Mutating a minibinder against a cyanobacterial hemerythrin protein

The target was a hemerythrin HHE cation-binding protein from Cyanobacteriota, possibly a single domain of it. Its binding site was a mostly helical surface that mixed nonpolar patches with charged and polar side chains.

Target sequence: MTDTTNIATKLADLQLFQNVLIESEQTLIKETSDDTIRERLEKILNQDRENLSDIQKAVAKLGTNADARSVSQAHAEKVKEMMSGSELTLFDKFFEFELLKHQQTMSGLVLHKAAQSLDDDLQDAMEPLNKVNFENRAHQEILKGVLYFAGTRELAGVEPDMGLWASVEQGIAALKGAVGSATSSS

Starting minibinder, 64 residues: SNILVKVIKEKKMNSYKAFDLVLFSFDNVFKSLWDSDDFEFFSKVSSKEINKLIKKAVKEFLKR

Modelled complex:
Amino acid sequence: MTDTTNIATKLADLQLFQNVLIESEQTLIKETSDDTIRERLEKILNQDRENLSDIQKAVAKLGTNADARSVSQAHAEKVKEMMSGSELTLFDKFFEFELLKHQQTMSGLVLHKAAQSLDDDLQDAMEPLNKVNFENRAHQEILKGVLYFAGTRELAGVEPDMGLWASVEQGIAALKGAVGSATSSS
Amino acid sequence: SNILVKVIKEKKMNSYKAFDLVLFSFDNVFKSLWDSDDFEFFSKVSSKEINKLIKKAVKEFLKR
Repeated sequence: MTDTTNIATKLADLQLFQNVLIESEQTLIKETSDDTIRERLEKILNQDRENLSDIQKAVAKLGTNADARSVSQAHAEKVKEMMSGSELTLFDKFFEFELLKHQQTMSGLVLHKAAQSLDDDLQDAMEPLNKVNFENRAHQEILKGVLYFAGTRELAGVEPDMGLWASVEQGIAALKGAVGSATSSS
Repeated sequence: SNILVKVIKEKKMNSYKAFDLVLFSFDNVFKSLWDSDDFEFFSKVSSKEINKLIKKAVKEFLKR
């Protein structure tokens, strides 16, 4: 039987940071005055709640309990403080949120790669992360758009090209149709 | 994209291989779009151009 303690610990970290993402998104939605950015953040929030459910499913299927690492818990508390505080501008908060989403995406992809070396039962337990990893990757492209908009305004004082939203979303949609094939195994 | 679903079925890819193809295609499409010399082009990209990028990514993935 494969020792799954390290995987279980990484999943616990992933779940911890998934909750931090959701809390951060609620804060950003409340603070954002740009309707086009808020609309995208609301979609991300809805998808991240579904992603939390998929992560919890993987945790349950794995069957090995583990706590998130103490360094991860300390990092999560620091992110919560930065996001809820008044020291960061909204633009700074968008930047911190993208960094956290990037961390979440890479963590999920590391688990994906490790699962390819596991037995069938462990691979089956981890399969729900495929959808999570796609959604996180798509969120990063949307957040590049958010940073482009907020950054162009903040740094250059110029209104950005609104066509970017449609192009990013069209790119995501073109690829999203195949995600069901990536999550439909036995 | 219909091409991804078709290739996954024809090659009988399991969910992990299918995800790897989807992610590889995603990364190649968005790298091409953000690397564009002209943000006006990116802001007006057509579905035909995106599908062309997906086809290119699929061909490259299958060589590996």

Every structure and outcome here was predicted, with no laboratory affinity measurements behind it. Each mutant was compared with the parent sequence, the best design up to that point. Residues numbered above 100 belong to the target, and all others to the binder.

With F26H+I54A, predicted affinity fell sharply. F26, in the binder's second helix, had nestled among F134, R137, A138, E141, I172 and L175, while I54 in the fourth helix covered A174 and L175. The mutant could not be placed reliably on the target, perhaps because both mutations removed nonpolar surface around L175.

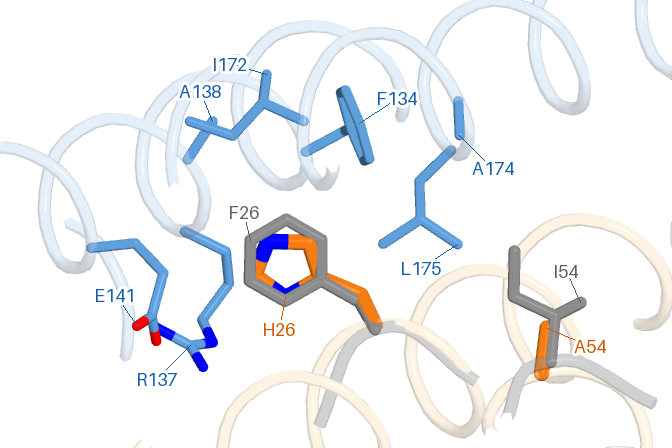
F26H+I54A near F134, A174 and L175, with old side chains in gray, new ones in orange and target residues in blue. Each close-up shows one of several predicted models, with close polar atoms joined by dashes; only those that persist from model to model count as bonds in the text.

F26M+F30W lowered predicted affinity. Methionine kept much of the pocket but no longer reached E141 or I172. One helical turn along, tryptophan retained the contacts of F30 with E141, V168, G171 and I172, and added L175. The larger ring may have fitted poorly, though the two effects were not separated.

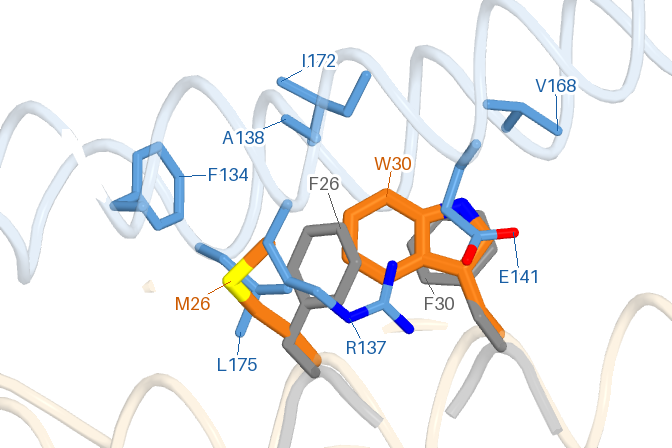
F26M+F30W among target residues F134, E141, V168, I172 and L175.

Predicted affinity fell with L23E. This second-helix leucine had rested against L109 and R137. Glutamate found no lasting partner, even with the arginine nearby, and V45 lost its backbone hydrogen bond to Q170. An unpaired charge beside nonpolar L109 was plausibly the problem.

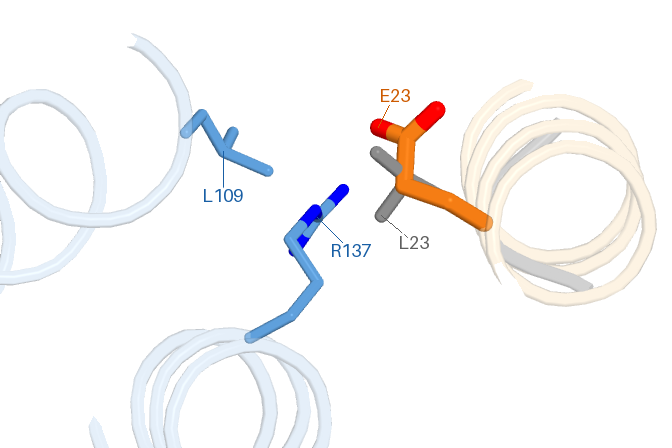
L23E beside target residues L109 and R137.

F19G+S43M brought a large drop in predicted affinity, leaving the binding geometry uncertain. F19 in the second helix had touched L109, H112, N130, N133 and F134. S43 in the third had met D161 and G163, with a backbone hydrogen bond to S167. Glycine removes the ring and tends to weaken helices, but the bulkier methionine could also have contributed.

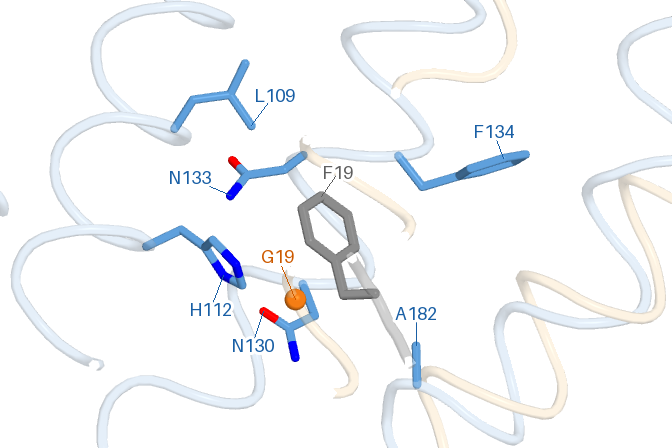
F19G overlaid on the parent's pose, near target residues L109, H112, N130 and F134.

For F19A+F30Y, predicted affinity fell steeply, and no dependable complex emerged. Alanine suits a helix but could hardly cover the surface that F19 had, while tyrosine brought a hydroxyl to the largely nonpolar patch around V168 and I172. Either might have been costly.

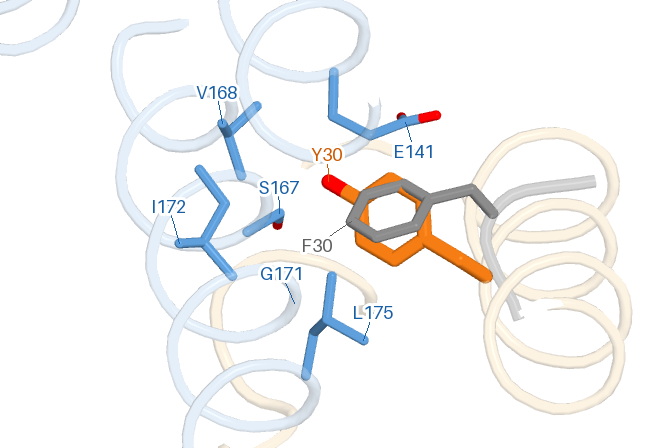
F30Y with target residues E141, V168, G171 and I172.

F26Q+S43W sent predicted affinity far down. A polar amide replaced the ring facing F134 and L175, and a bulky indole replaced the small serine beside G163. Lost burial and crowding were both possible, but the modelled complex was too uncertain to distinguish them.

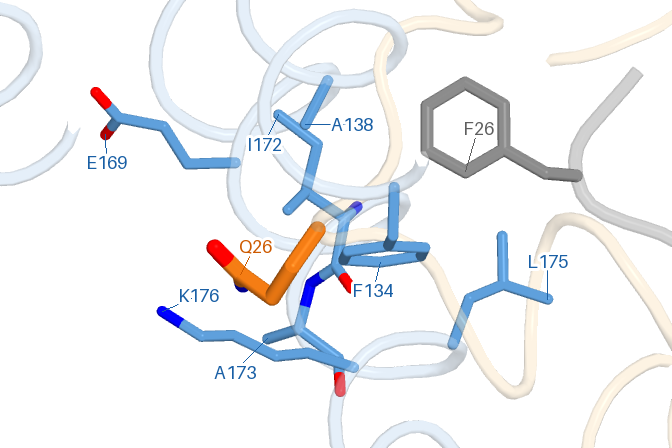
F26Q overlaid on the parent's pose, near target residues F134, A138, I172 and L175.

S25D cut predicted affinity severely. This second-helix serine had only grazed L175, so lost contacts did little to explain why the mutant had no convincing placement. Aspartate may have put a charge somewhere poorly hydrated, or disturbed the binder's own fold.

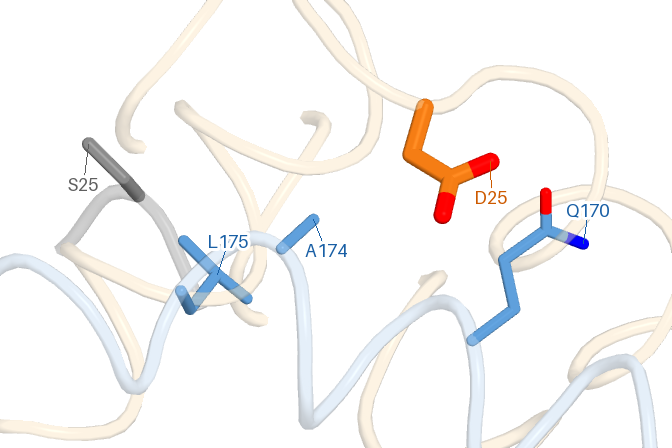
S25D overlaid on the parent's pose, near target residues Q170, A174 and L175.

With Y16F+F26M, predicted affinity rose. Y16, early in the second helix, had lain against H112, A115, Q116 and Q123, hydrogen bonding to the Q123 backbone. Phenylalanine gave up that bond, kept those neighbours and added M126 and E127, suggesting that the ring settled better without its hydroxyl. M26 again contacted F134, R137, A138 and L175. Neither mutation was tested alone, and both passed into the new parent sequence.

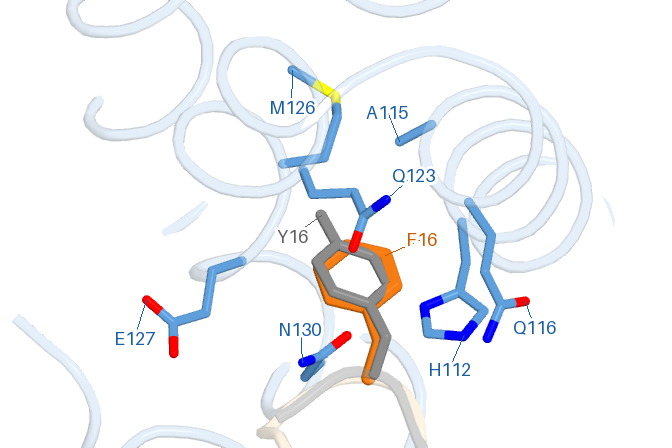
Y16F among target residues H112, Q116, Q123, M126 and E127.

N2F+F16L produced a steep fall in predicted affinity. In the first helix, N2 had hydrogen bonded to the A174 backbone; phenylalanine made no stable contact, although S1 picked up a bond there. The smaller L16 lost A115, M126 and E127. Elsewhere, S15 left A182, and both F19 and L23 left L109, as if that end of the second helix had loosened.

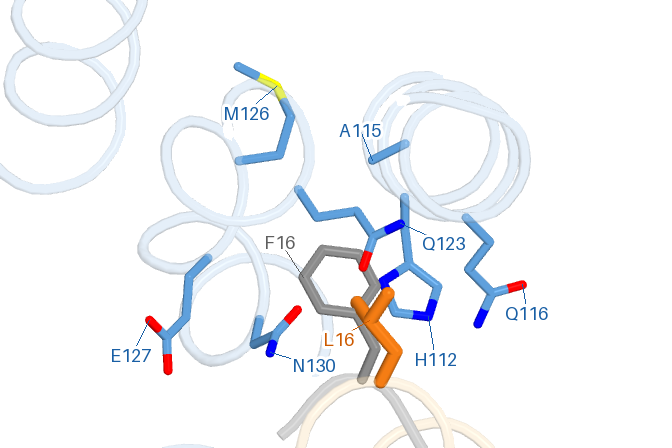
F16L among target residues H112, A115, Q123, M126 and E127.

S36T raised predicted affinity and joined the parent sequence. Neither serine nor threonine consistently touched the target from this loop between the second and third helices. A backbone hydrogen bond appeared between S1 and A174, but the contacts offered no direct explanation. The branched side chain may have steadied the loop.

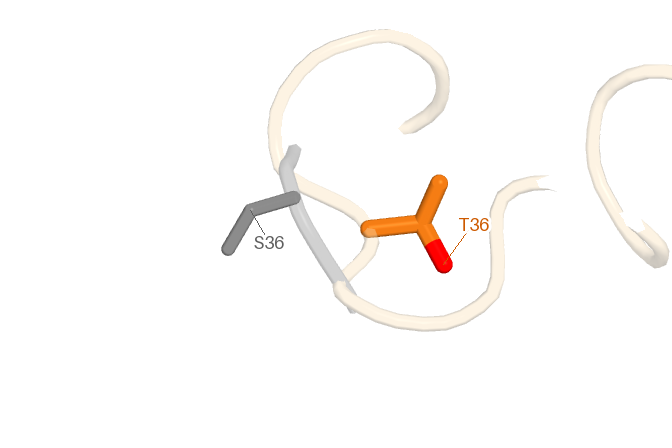
S36T with the earlier binder overlaid on the new pose and no target residue near enough to draw.

Predicted affinity declined with F30M+S47K. Methionine kept the same neighbours as F30, though a flexible chain may fill that space less snugly than a ring. In the fourth helix, S47 had made a backbone hydrogen bond to Q170, which lysine merely brushed. Packing was also lost between M26 and R137, F42 and S167, and S43 and D161.

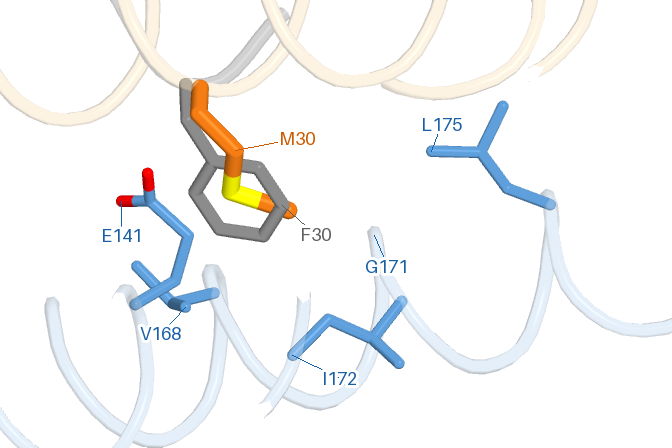
F30M with target residues E141, V168, G171 and I172.

F19L+M26F reduced predicted affinity. The restored F26 regained E141 and I172, while L19 lost L109, N133 and F134 and picked up A182. L23 shifted from L109 to F134, and D20 gained a salt bridge to K113. Losing the ring at 19 was a plausible cause, though the reversion at 26 could have shared in it.

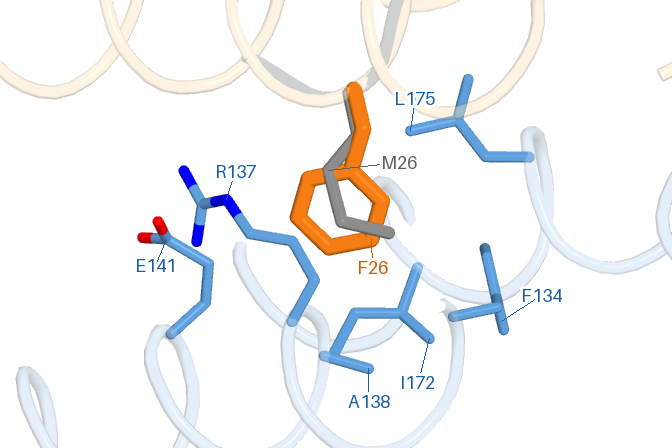
M26F among target residues F134, R137, E141, I172 and L175.

After D20N+F30Q, predicted affinity plunged, with no trustworthy bound arrangement. D20 in the second helix had hydrogen bonded to H112 and Q116, and asparagine removed its charge. Glutamine replaced the ring at 30 with a polar group probably ill suited to V168 and I172.

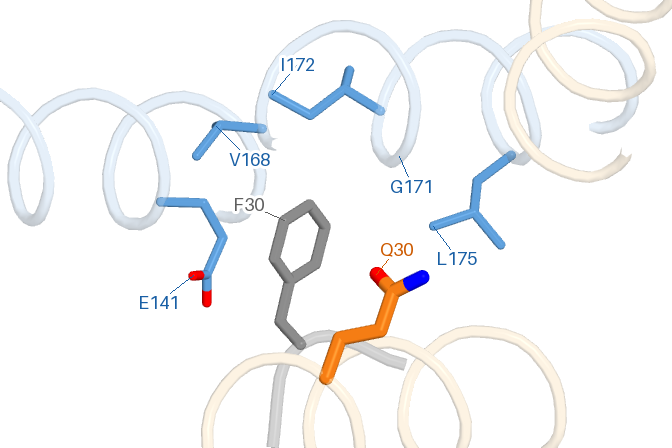
F30Q overlaid on the parent's pose, near target residues E141, V168, G171 and I172.

K44V led to a fall in predicted affinity. The lysine, at the end of the third helix, had only skimmed S167. Valine reached A166 and V45 gained a backbone hydrogen bond to S167, but F42 lost both its bond and its packing there, and S43 left D161. Valine's weaker preference for helices may have reshaped this turn.

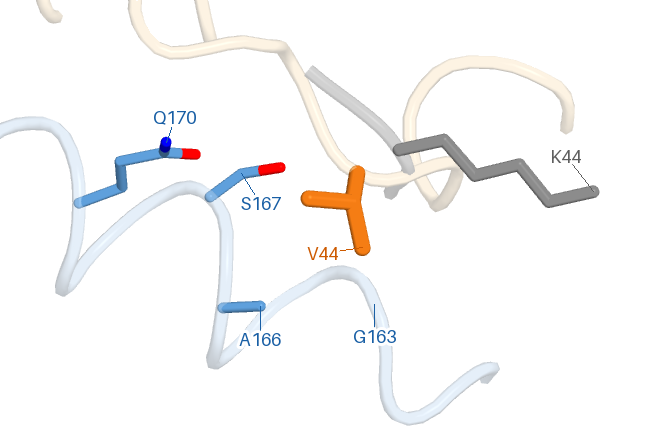
K44V near target residues G163, A166, S167 and Q170.

On its own, F30Y lowered predicted affinity greatly. Tyrosine formed a hydrogen bond to the I172 backbone but stopped packing against V168 and I172. S1 also lost its bond to A174, and S43 its contact with G163. The new bond apparently could not repay the lost nonpolar fit.

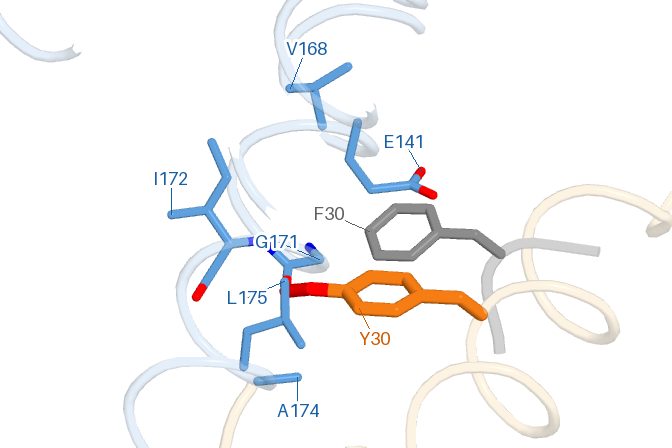
F30Y among target residues E141, V168, G171, I172 and L175.

Predicted affinity went down with S1F. The terminal serine had sat against A174, joined by a backbone-to-backbone hydrogen bond. Phenylalanine held no persistent contact, perhaps because its bulk prevented such a close approach.

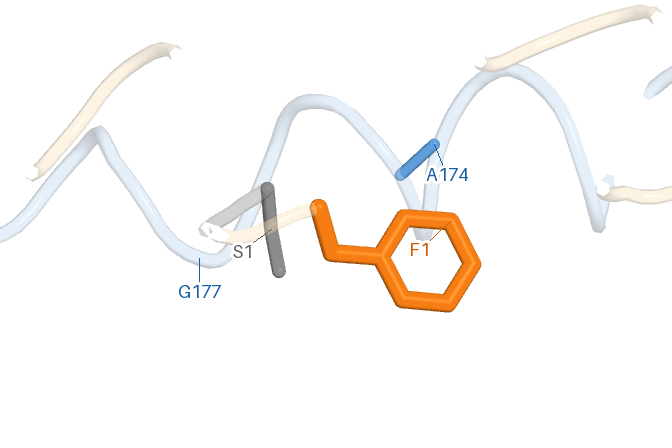
S1F near target residues A174 and G177.

L23A left predicted affinity about unchanged and was not carried forward. Alanine gave up L109 and R137, while D20 gained a salt bridge to K113. The leucine's packing thus seemed dispensable or readily offset, suggesting that the earlier L23E penalty came from glutamate itself.

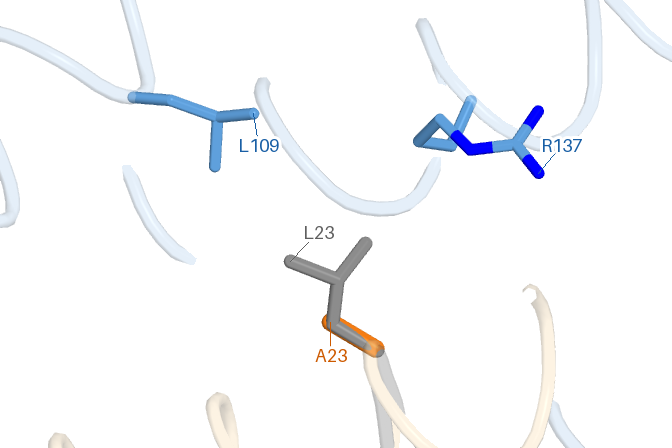
L23A beside target residues L109 and R137.

The best design carried Y16F+F26M+S36T. Its predicted affinity stood far above that of the starting minibinder, and its interface was modelled with confidence.

Final sequence: SNILVKVIKEKKMNSFKAFDLVLFSMDNVFKSLWDTDDFEFFSKVSSKEINKLIKKAVKEFLKR

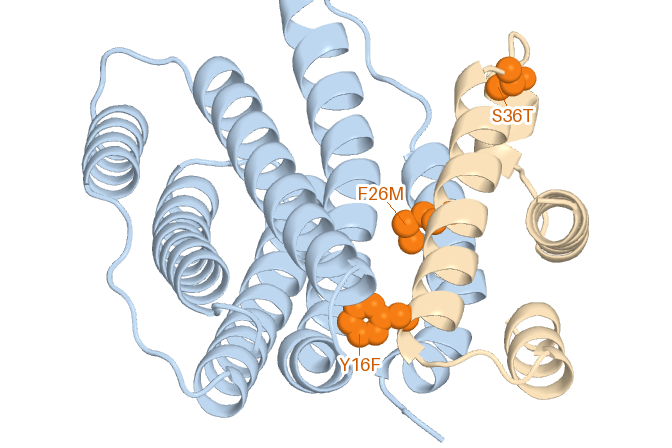
The final complex, with the target in pale blue, the binder in pale orange and the side chains changed by Y16F+F26M+S36T as orange spheres.

Overall, the predictions favored a nonpolar stripe along the binder's second helix: phenylalanine at 16 reaching M126, phenylalanine at 19 between L109 and F134, methionine or phenylalanine at 26 near L175, and phenylalanine at 30 against V168 and I172. Much of that evidence came from paired mutations, and only the preference for phenylalanine over tyrosine at 30 was isolated. Polar contacts flanked the stripe, with D20 meeting H112 and Q116, D27 meeting R137 and W34 meeting E141, although their individual worth went untested.

The predictions also favored serine at 1, threonine at 36 and an undisturbed end of the third helix against S167, while position 23 accepted leucine or alanine. They argued against acidic residues at 23 or 25, polar groups at 26 or 30, smaller side chains at 16 or 19, and trading close nonpolar packing for a hydrogen bond.